Reading a Nanobody Interface, One Mutation at a Time

One tryptophan stands out on this face of the target: large, flat and greasy, it sits on a helix among leucines and a methionine. Strand residues and loops, including the very start of the chain, make up the rest of the site. The target is a TlpA disulfide reductase family protein from an unclassified Chryseobacterium, and the sequence may be only one domain of it. The binder is a nanobody. Structures and outcomes alike were computed from modelled interfaces, not measured by experiment.

Target sequence: MKLSEIIKKNKYTMLDFWASWCMPCRAEFPNQRKAYEQYHQKGFEIYAVSLDDTMKSWLKALEKENTPWYNLVDVKGMKGNSTNSYGVNSIPATFLITQNGTIIASGDELRGNGLRKILKNLFK

Starting nanobody sequence: QVQLVESGGGLVQAGGSLRLSCAASGFTISDYLAWWYRQAPGKEREWVAAINDGGSETWYADSVKGRFTISRDNAKNTVYLQMNSLKPEDTAVYYCNVQDPYNGIDADHYWGQGTQVTVSA

Folding the sequences together gives this model.
């Protein structure tokens, strides 16, 4: 099962590029967790791709953060297929994607309370 | 059909041992990172062990280090979790997961249905 299949199975999917060394990325996880708890059963999913270049760093961060959504790694990091496909030059990088594959929000719009405000309007 | 099927769960007394198996069908597991996760009632699912595609490197959550051993037999298309010195807090449904670590958003990943492990005091 790939990201494209996850997108089709959900009404909205947030693609989240992060890494264990990205403190701003990890600082958003509480906000993302609140959105996930509130909207996951309504059709919201998070698909997190780590850009860590070692399994050890990624797994240690996952153990500490214990995020309940999809967690994958691209060990090629910023040079990998994922970042090239989405034009990612720096992290945090986030994209809110509809079931049809359309990006409807990204970046700063999704930080802090932004994600939950957008989801509240989408799921009303 | 692509499947991961866990087996080997059950009821065991504290201090005992169990060996879990995760058999893949419909695809070849040898190119995949493999994981064991667990989820206790009322808690979030957490990873406990991981093994790379060749079996040369393994990783463990701090809570299971020295007690659990992940291994794989790529010829049998199967991943194992040897669980020793079991504690009541190890009680959970144990899930097998595999993912391609090299392709990011293009990577395939699969989950099994889970197997119950219950450790009595």
């Amino acid at each position: 099962m790939k990201l494209s299949e996850i997108i089709k199975k959900n009404k909205y999917t947030m693609l989240d590029f992060w890494a264990s060394w990205c403190m701003p990325c990890r600082a958003e996880f509480p906000n993302q967790r609140k959105a996930y708890e509130q909207y996951h059963q309504k059709g919201f999913e998070i698909y997190a791709v780590s850009l860590d270049d070692t399994m050890k760093s990624w797994l240690k961060a996952l153990e500490k953060e214990n995020t309940p959504w999809y967690n994958l790694v691209d060990v090629k990091g910023m040079k990998g297929n994922s970042t090239n496909s989405y034009g990612v030059n720096s992290i945090p990088a986030t994209f809110l994607i509809t079931q049809n594959g359309t990006i409807i929000a990204s970046g700063d719009e999704l930080r802090g309370n932004g994600l939950r405000k957008i989801l509240k309007n989408l799921f009303k | 059909q692509v499947q991961l099927v866990e087996s080997g769960g059950g009821l065991v007394q504290a201090g005992g041992s169990l060996r879990l198996s995760c058999a893949a069908s419909g695809f070849t597991i040898s190119d995949y990172l493999a994981w064991w996760y667990r989820q206790a009632p009322g808690k979030e699912r957490e990873w406990v062990a991981a093994i790379n595609d060749g079996g040369s490197e393994t990783w463990y959550a701090d809570s299971v280090k020295g007690r659990f051993t992940i291994s794989r037999d790529n010829a049998k298309n199967t991943v194992y979790l040897q669980m020793n010195s079991l504690k009541p807090e190890d009680t959970a449904v144990y899930y097998c997961n595999v993912q391609d670590p090299y392709n990011g958003i293009d990577a395939d990943h699969y989950w099994g249905q889970g197997t119950q492990v219950t450790v009595s005091a």

Residues are numbered sequentially along each chain, not by an antibody scheme. The tryptophan is the target's Trp58. In the starting model, the binder's first two CDRs and its framework residue Trp47 lay against the target's helix around Met55 and Leu59, while CDR3 reached the strands, the nearby loops and the first residues of the target chain. Each candidate below was built on the best design so far.

1. The first candidate paired two mutations, leucine 33 to glycine in CDR1 and tyrosine 102 to glutamine in CDR3. If I had to sum up the pair's predicted effect in a word, it'd be worse. Leu33 had packed against the target's Met55, and Tyr102 against its Val75. Neither replacement could be placed reliably in the model. Both mutations removed greasy surface facing greasy target residues, which may be the reason, but the pair can't be split. The starting design remained the best design so far.

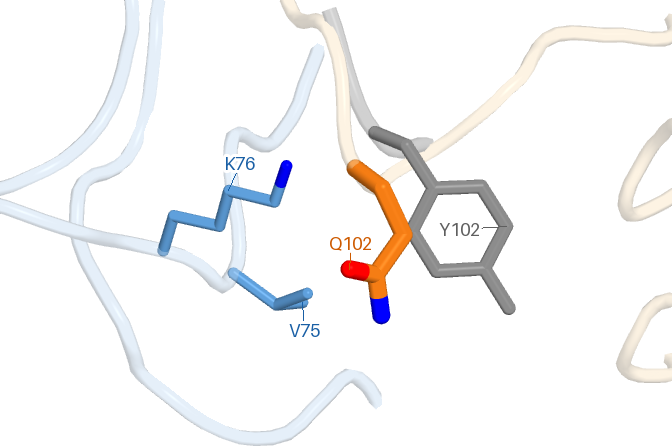
Close-up of tyrosine 102 to glutamine, with the old side chain gray, the new one orange and the target's Val75 and Lys76 blue. In every panel, a dashed line is a polar contact in that particular model; the text follows the consensus of the predictions, so the two can differ.

2. Next came aspartate 108 to glycine, in CDR3. The entry for this mutation lists its predicted effect on binding as unfavorable. Asp108 had lain against the target's Lys2, and the model gave no trustworthy position for the glycine. Glycine has no side chain to offer, so the likely loss was a negative charge beside a positive one. The mutation was not kept.

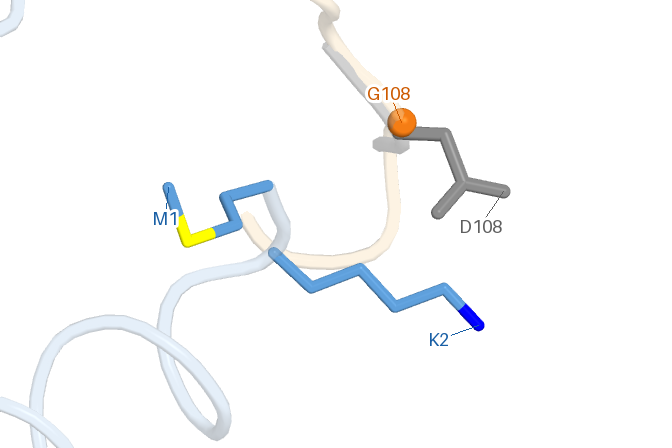
Close-up of aspartate 108 to glycine, with the target's Met1 and Lys2.

3. This candidate carried glycine 104 to tyrosine, also in CDR3. All told, the variant was predicted to bind the target much more weakly. Gly104 had only grazed the target, near Tyr47, Leu72, Val73, Asp74 and Ser82. The tyrosine's own contacts could not be read with any confidence. A plausible reason is size: a bulky ring was added where the binder had no side chain at all. The best design so far stayed as it was.

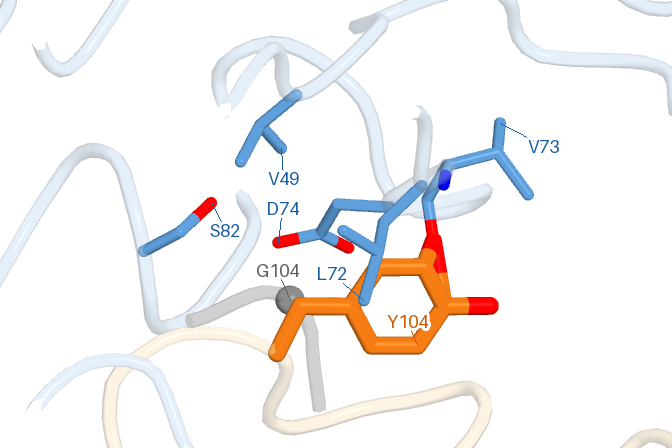
Close-up of glycine 104 to tyrosine, with the target's Val49, Leu72, Val73, Asp74 and Ser82.

4. Two mutations came together here, leucine 33 to alanine in CDR1 and glycine 104 to aspartate in CDR3. The pair was evaluated for its effect on binding to the target, and the computed call is unfavorable. Leu33 had been packing on the target's Met55, while Gly104 made only slight contact with the strand and loop residues around Val73. The model was unsure of both new side chains. Alanine offers less greasy surface than leucine, and aspartate adds bulk and charge; either could have hurt, and this candidate can't say which. Neither was carried forward.

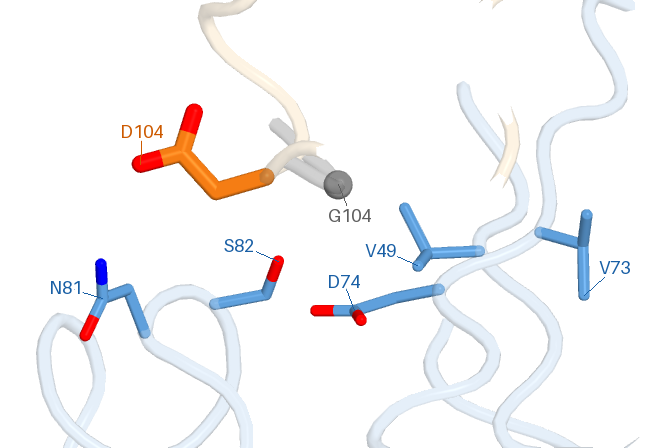
Close-up of glycine 104 to aspartate, with the target's Val49, Val73, Asp74, Asn81 and Ser82.

5. Two neighbors in CDR3 changed at once: aspartate 106 to asparagine and alanine 107 to leucine. Summary line: the pair and predicted binding to the target. Direction: downward, by a large margin. Asp106 had been loosely near the target's Lys2 and Asn81, and Ala107 loosely near Met1 and Lys2. After the change, neither residue had a dependable position. The larger leucine may have crowded the loop, though the lost charge at 106 can't be ruled out. Both mutations were dropped.

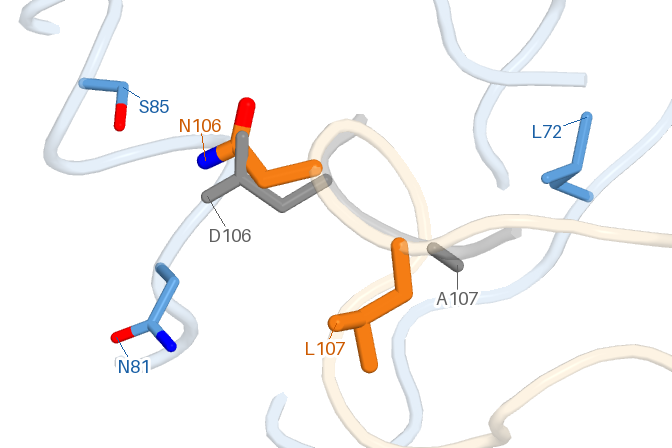
Close-up of aspartate 106 to asparagine and alanine 107 to leucine, with the target's Leu72, Asn81 and Ser85.

6. The mutation here was proline 101 to valine, in CDR3. The variant is likely, by prediction, to bind the target less avidly than the best design so far. Pro101 had joined the target's Val75 through a hydrogen bond between the two backbones. With valine, the modelled contact was no longer clear enough to describe. Proline stiffens a backbone, so a looser loop may have held that link less well. Proline stayed.

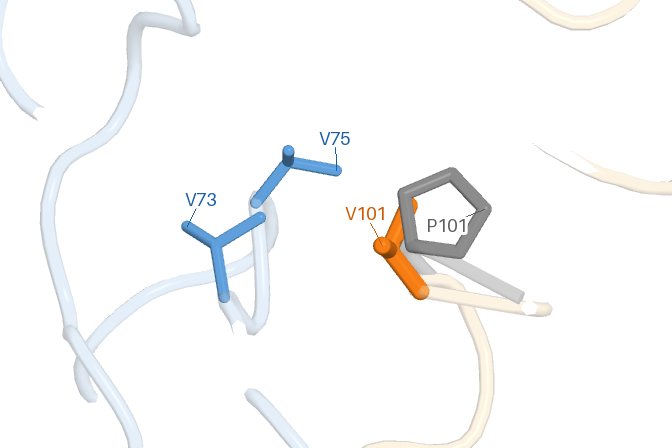
Close-up of proline 101 to valine, with the target's Val73 and Val75.

7. Glycine 104 to aspartate returned, this time alone. If I had to sum up its predicted effect in a word, it'd be worse. The glycine's slight contacts were the same as before, and the aspartate again had no settled position. This candidate isolates the mutation: it was predicted to be harmful without any change at Leu33. As with tyrosine, the simplest inference is that there was little room for a side chain here. Glycine 104 was retained.

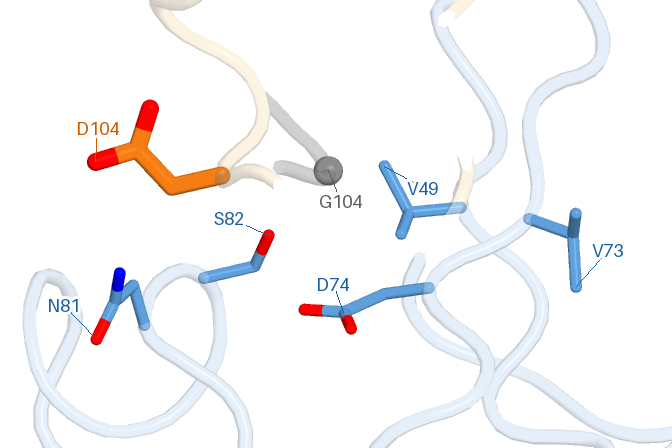
Close-up of glycine 104 to aspartate on its own, with the target's Val49, Val73, Asp74, Asn81 and Ser82.

8. This candidate combined tryptophan 35 to tyrosine in CDR1 with aspartate 106 to threonine in CDR3. The entry for the pair lists its predicted effect on binding as favorable, and strongly so. Trp35 had packed on the target's Trp58, Leu59 and Leu62; Tyr35 packed on Leu59 alone. Thr106 kept a loose approach to Lys2 but not to Asn81. The listed contacts shrank, so they don't explain the gain. A smaller aromatic ring may have fitted with less crowding, but credit can't be divided between the two. Both mutations were carried forward in the new best design so far.

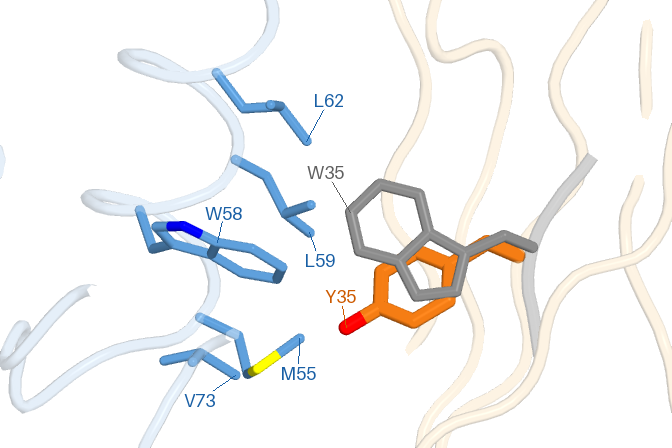
Close-up of tryptophan 35 to tyrosine, with the target's Met55, Trp58, Leu59, Leu62 and Val73.

9. Then came isoleucine 105 to histidine, in CDR3. All told, the variant was predicted to bind the target much more weakly. Ile105 had packed on the target's Leu3, Ser82 and Tyr86, with its backbone hydrogen bonded to Ser82. The histidine could not be located with confidence. Its polar ring was probably a poor match for a largely greasy pocket. Isoleucine stayed in place.

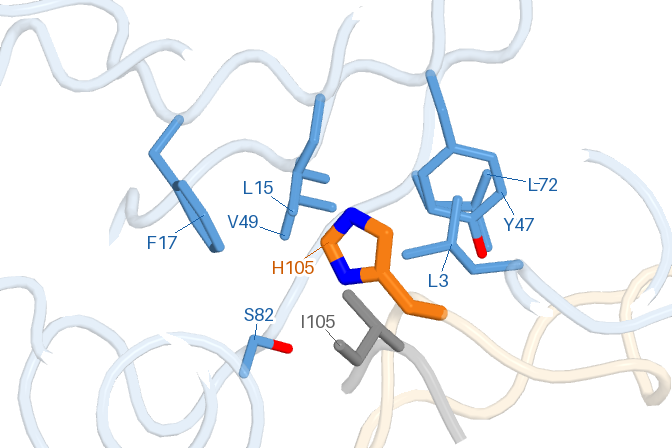
Close-up of isoleucine 105 to histidine, laid onto the earlier design's pose, with the target's Leu3, Leu15, Phe17, Tyr47, Val49, Leu72 and Ser82.

10. Alanine 107 to glutamate, in CDR3, was the next mutation. It was evaluated for its effect on binding to the target, and the computed call is strongly unfavorable. Ala107 had made only light contact with the target's Met1 and Lys2, and the glutamate's place in the model was uncertain. A negative charge near Lys2 might have been expected to help, so the likelier problem is size, which would also fit the earlier leucine. Alanine was kept.

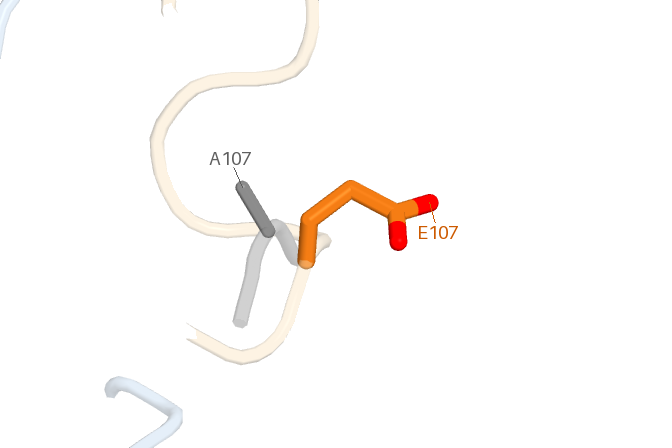
Close-up of alanine 107 to glutamate, with no target residue close enough to be drawn.

11. This candidate changed histidine 109 to asparagine, at the far end of CDR3. Summary line: the mutation and predicted binding to the target. Direction: none. His109 had paired with the target's Met1 backbone to backbone, added a side-chain hydrogen bond to Met1's backbone, and packed on Met1, Tyr47, Tyr70 and Leu72. Asn109 kept the backbone pairing and the packing on Leu72 only. Elsewhere, the backbone of Tyr102 gained a hydrogen bond to Lys76, while Trp59 lost its packing on Lys56. The shared backbone link may have mattered most, though the contacts alone don't settle why so much could go at so little cost. Histidine stayed, since the change offered no gain.

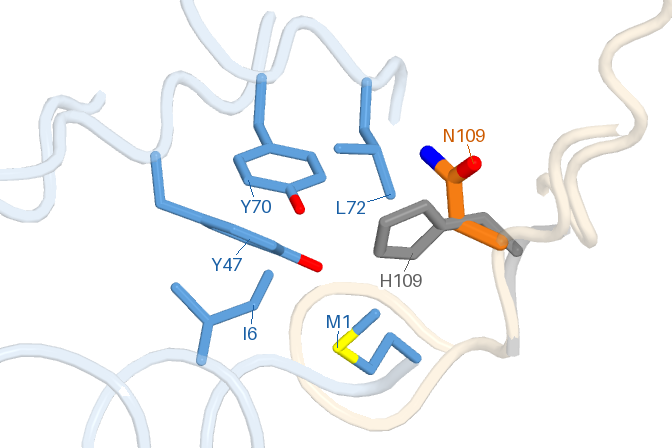
Close-up of histidine 109 to asparagine, with the target's Met1, Ile6, Tyr47, Tyr70 and Leu72.

12. Position 105 changed again, from isoleucine to valine. The variant is likely, by prediction, to bind the target more avidly than the best design so far. Val105 kept the packing on Leu3, Ser82 and Tyr86 and the backbone hydrogen bond to Ser82, and it also packed on the strand residues Leu15 and Phe17. Nearby, the backbone of Thr106 gained a hydrogen bond to Lys2, and Asp108 formed a salt bridge with Lys2; Trp59 again lost Lys56. The slightly smaller side chain, still greasy, may have settled better in the pocket. Valine 105 joined the best design so far.

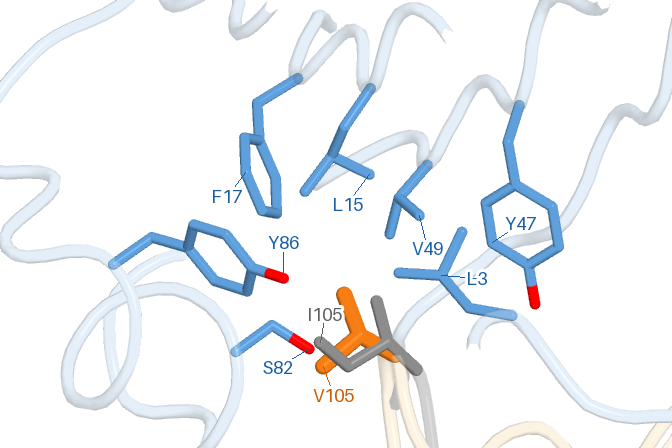
Close-up of isoleucine 105 to valine, with the target's Leu3, Leu15, Phe17, Tyr47, Val49, Ser82 and Tyr86.

13. Here proline 101 became tyrosine. If I had to sum up the predicted effect in a word, it'd be worse, and by a wide margin. Pro101 had held its backbone link to the target's Val75 and packed on that residue too. The tyrosine's contacts could not be resolved. Like valine, tyrosine lacks proline's stiffness, which may be the common fault. Proline 101 remained.

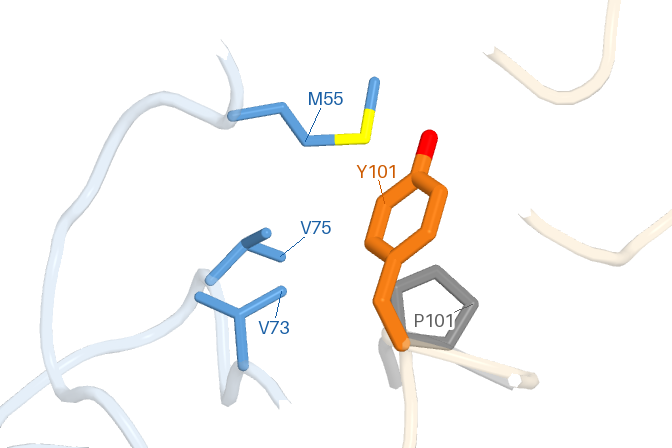
Close-up of proline 101 to tyrosine, with the target's Met55, Val73 and Val75.

14. The mutation was aspartate 108 to tryptophan. The entry for it lists its predicted effect on binding as strongly unfavorable. Asp108 had made a salt bridge with the target's Lys2 and a side-chain hydrogen bond to the backbone of Met1, despite the like charge of Glu5 nearby. Trp108 packed on Met1 and Lys2 instead. Trp59 regained Lys56, but the backbone of Thr106 lost its hydrogen bond to Lys2. Greasy contact probably could not replace the lost charge pairing. Aspartate stayed.

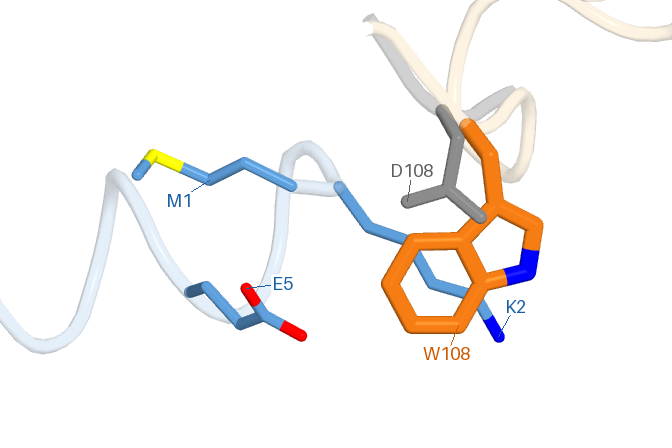
Close-up of aspartate 108 to tryptophan, with the target's Met1, Lys2 and Glu5.

15. Leucine 33 to phenylalanine, in CDR1, came next. All told, the variant was predicted to bind the target more strongly. Phe33 packed on Met55, as Leu33 had. Around it, Tyr35 also came to pack on Met55, Trp59 regained Lys56, and the side chain of Gln99 moved its hydrogen bond from the backbone of Val73 to that of Asn71. In exchange, Trp47 lost Leu62 and Ala50 lost Leu59. A larger greasy ring probably suited the methionine. Phenylalanine 33 was carried forward.

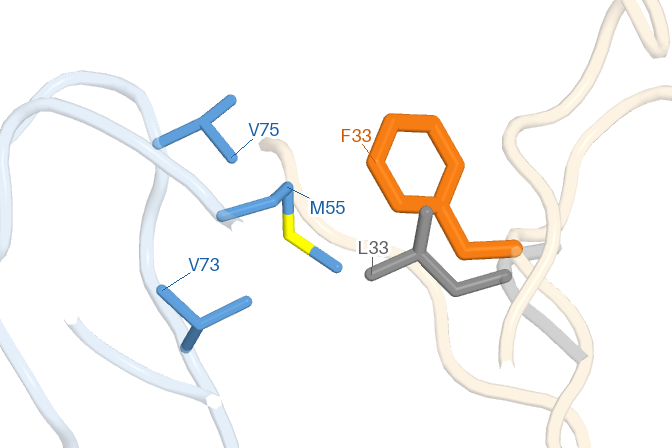
Close-up of leucine 33 to phenylalanine, with the target's Met55, Val73 and Val75.

16. This candidate joined tyrosine 35 to phenylalanine in CDR1 with asparagine 103 to lysine in CDR3. The pair was evaluated for its effect on binding to the target, and the computed call is unfavorable. Tyr35 had packed on Met55 and Trp58; Phe35 kept both and added Leu59. Asn103 had lightly touched Asn81 and Ser82, while Lys103 found no lasting partner. Elsewhere, Gln99 moved back to the backbone of Val73 and Val105 gained Val49, but Glu44 sat near the like-charged Glu37 and the backbone of Thr106 lost Lys2. Losing tyrosine's hydroxyl may have mattered, but the contacts don't settle it, and the pair can't be separated. Neither mutation was kept.

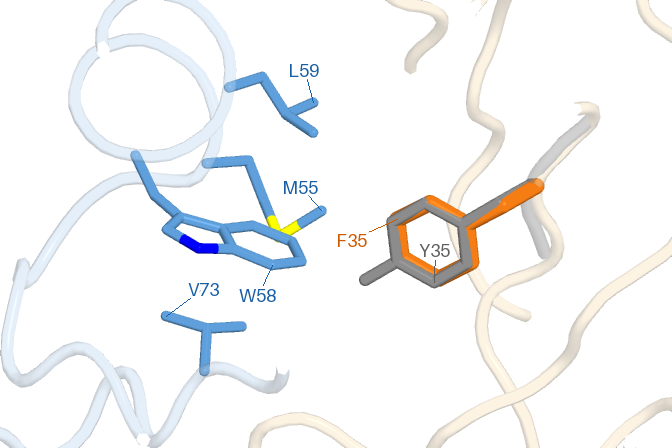
Close-up of tyrosine 35 to phenylalanine, with the target's Met55, Trp58, Leu59 and Val73.

The overall best was therefore the design reached at candidate 15, with phenylalanine 33, tyrosine 35, valine 105 and threonine 106. It was predicted to bind far better than the start, through a confidently modelled interface.

Final nanobody sequence: QVQLVESGGGLVQAGGSLRLSCAASGFTISDYFAYWYRQAPGKEREWVAAINDGGSETWYADSVKGRFTISRDNAKNTVYLQMNSLKPEDTAVYYCNVQDPYNGVTADHYWGQGTQVTVSA

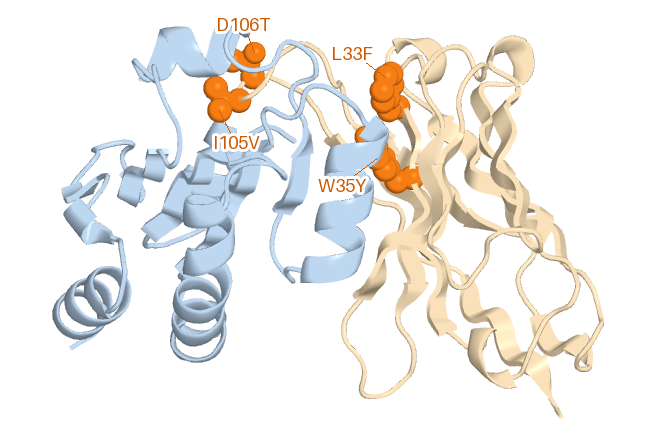
The whole final complex, with the target pale blue, the binder pale orange and the side chains that differ from the start shown as orange spheres.

What does this target want from a binder? Against the helix around Met55 and Trp58, the predictions favor aromatic side chains. Phenylalanine did best at position 33; glycine and alanine fared worse there, though only alongside other mutations. Tyrosine is favored at 35, with some doubt, because it was never tested alone. Trp47 and Trp59 also pack on this helix, but neither was varied.

In CDR3, position 105 calls for a compact greasy side chain, with valine ahead of isoleucine and histidine far behind. Position 108 calls for a negative charge facing Lys2. Proline is favored at 101, beside Val75, and threonine 106 came only as part of a pair. Position 109 looks more forgiving, since asparagine did about as well as histidine. The things to avoid are side chains at 104, larger residues at 107, and the loss of aspartate at 108. All of this is what the predictions favor, and whether any of these designs truly binds remains unknown.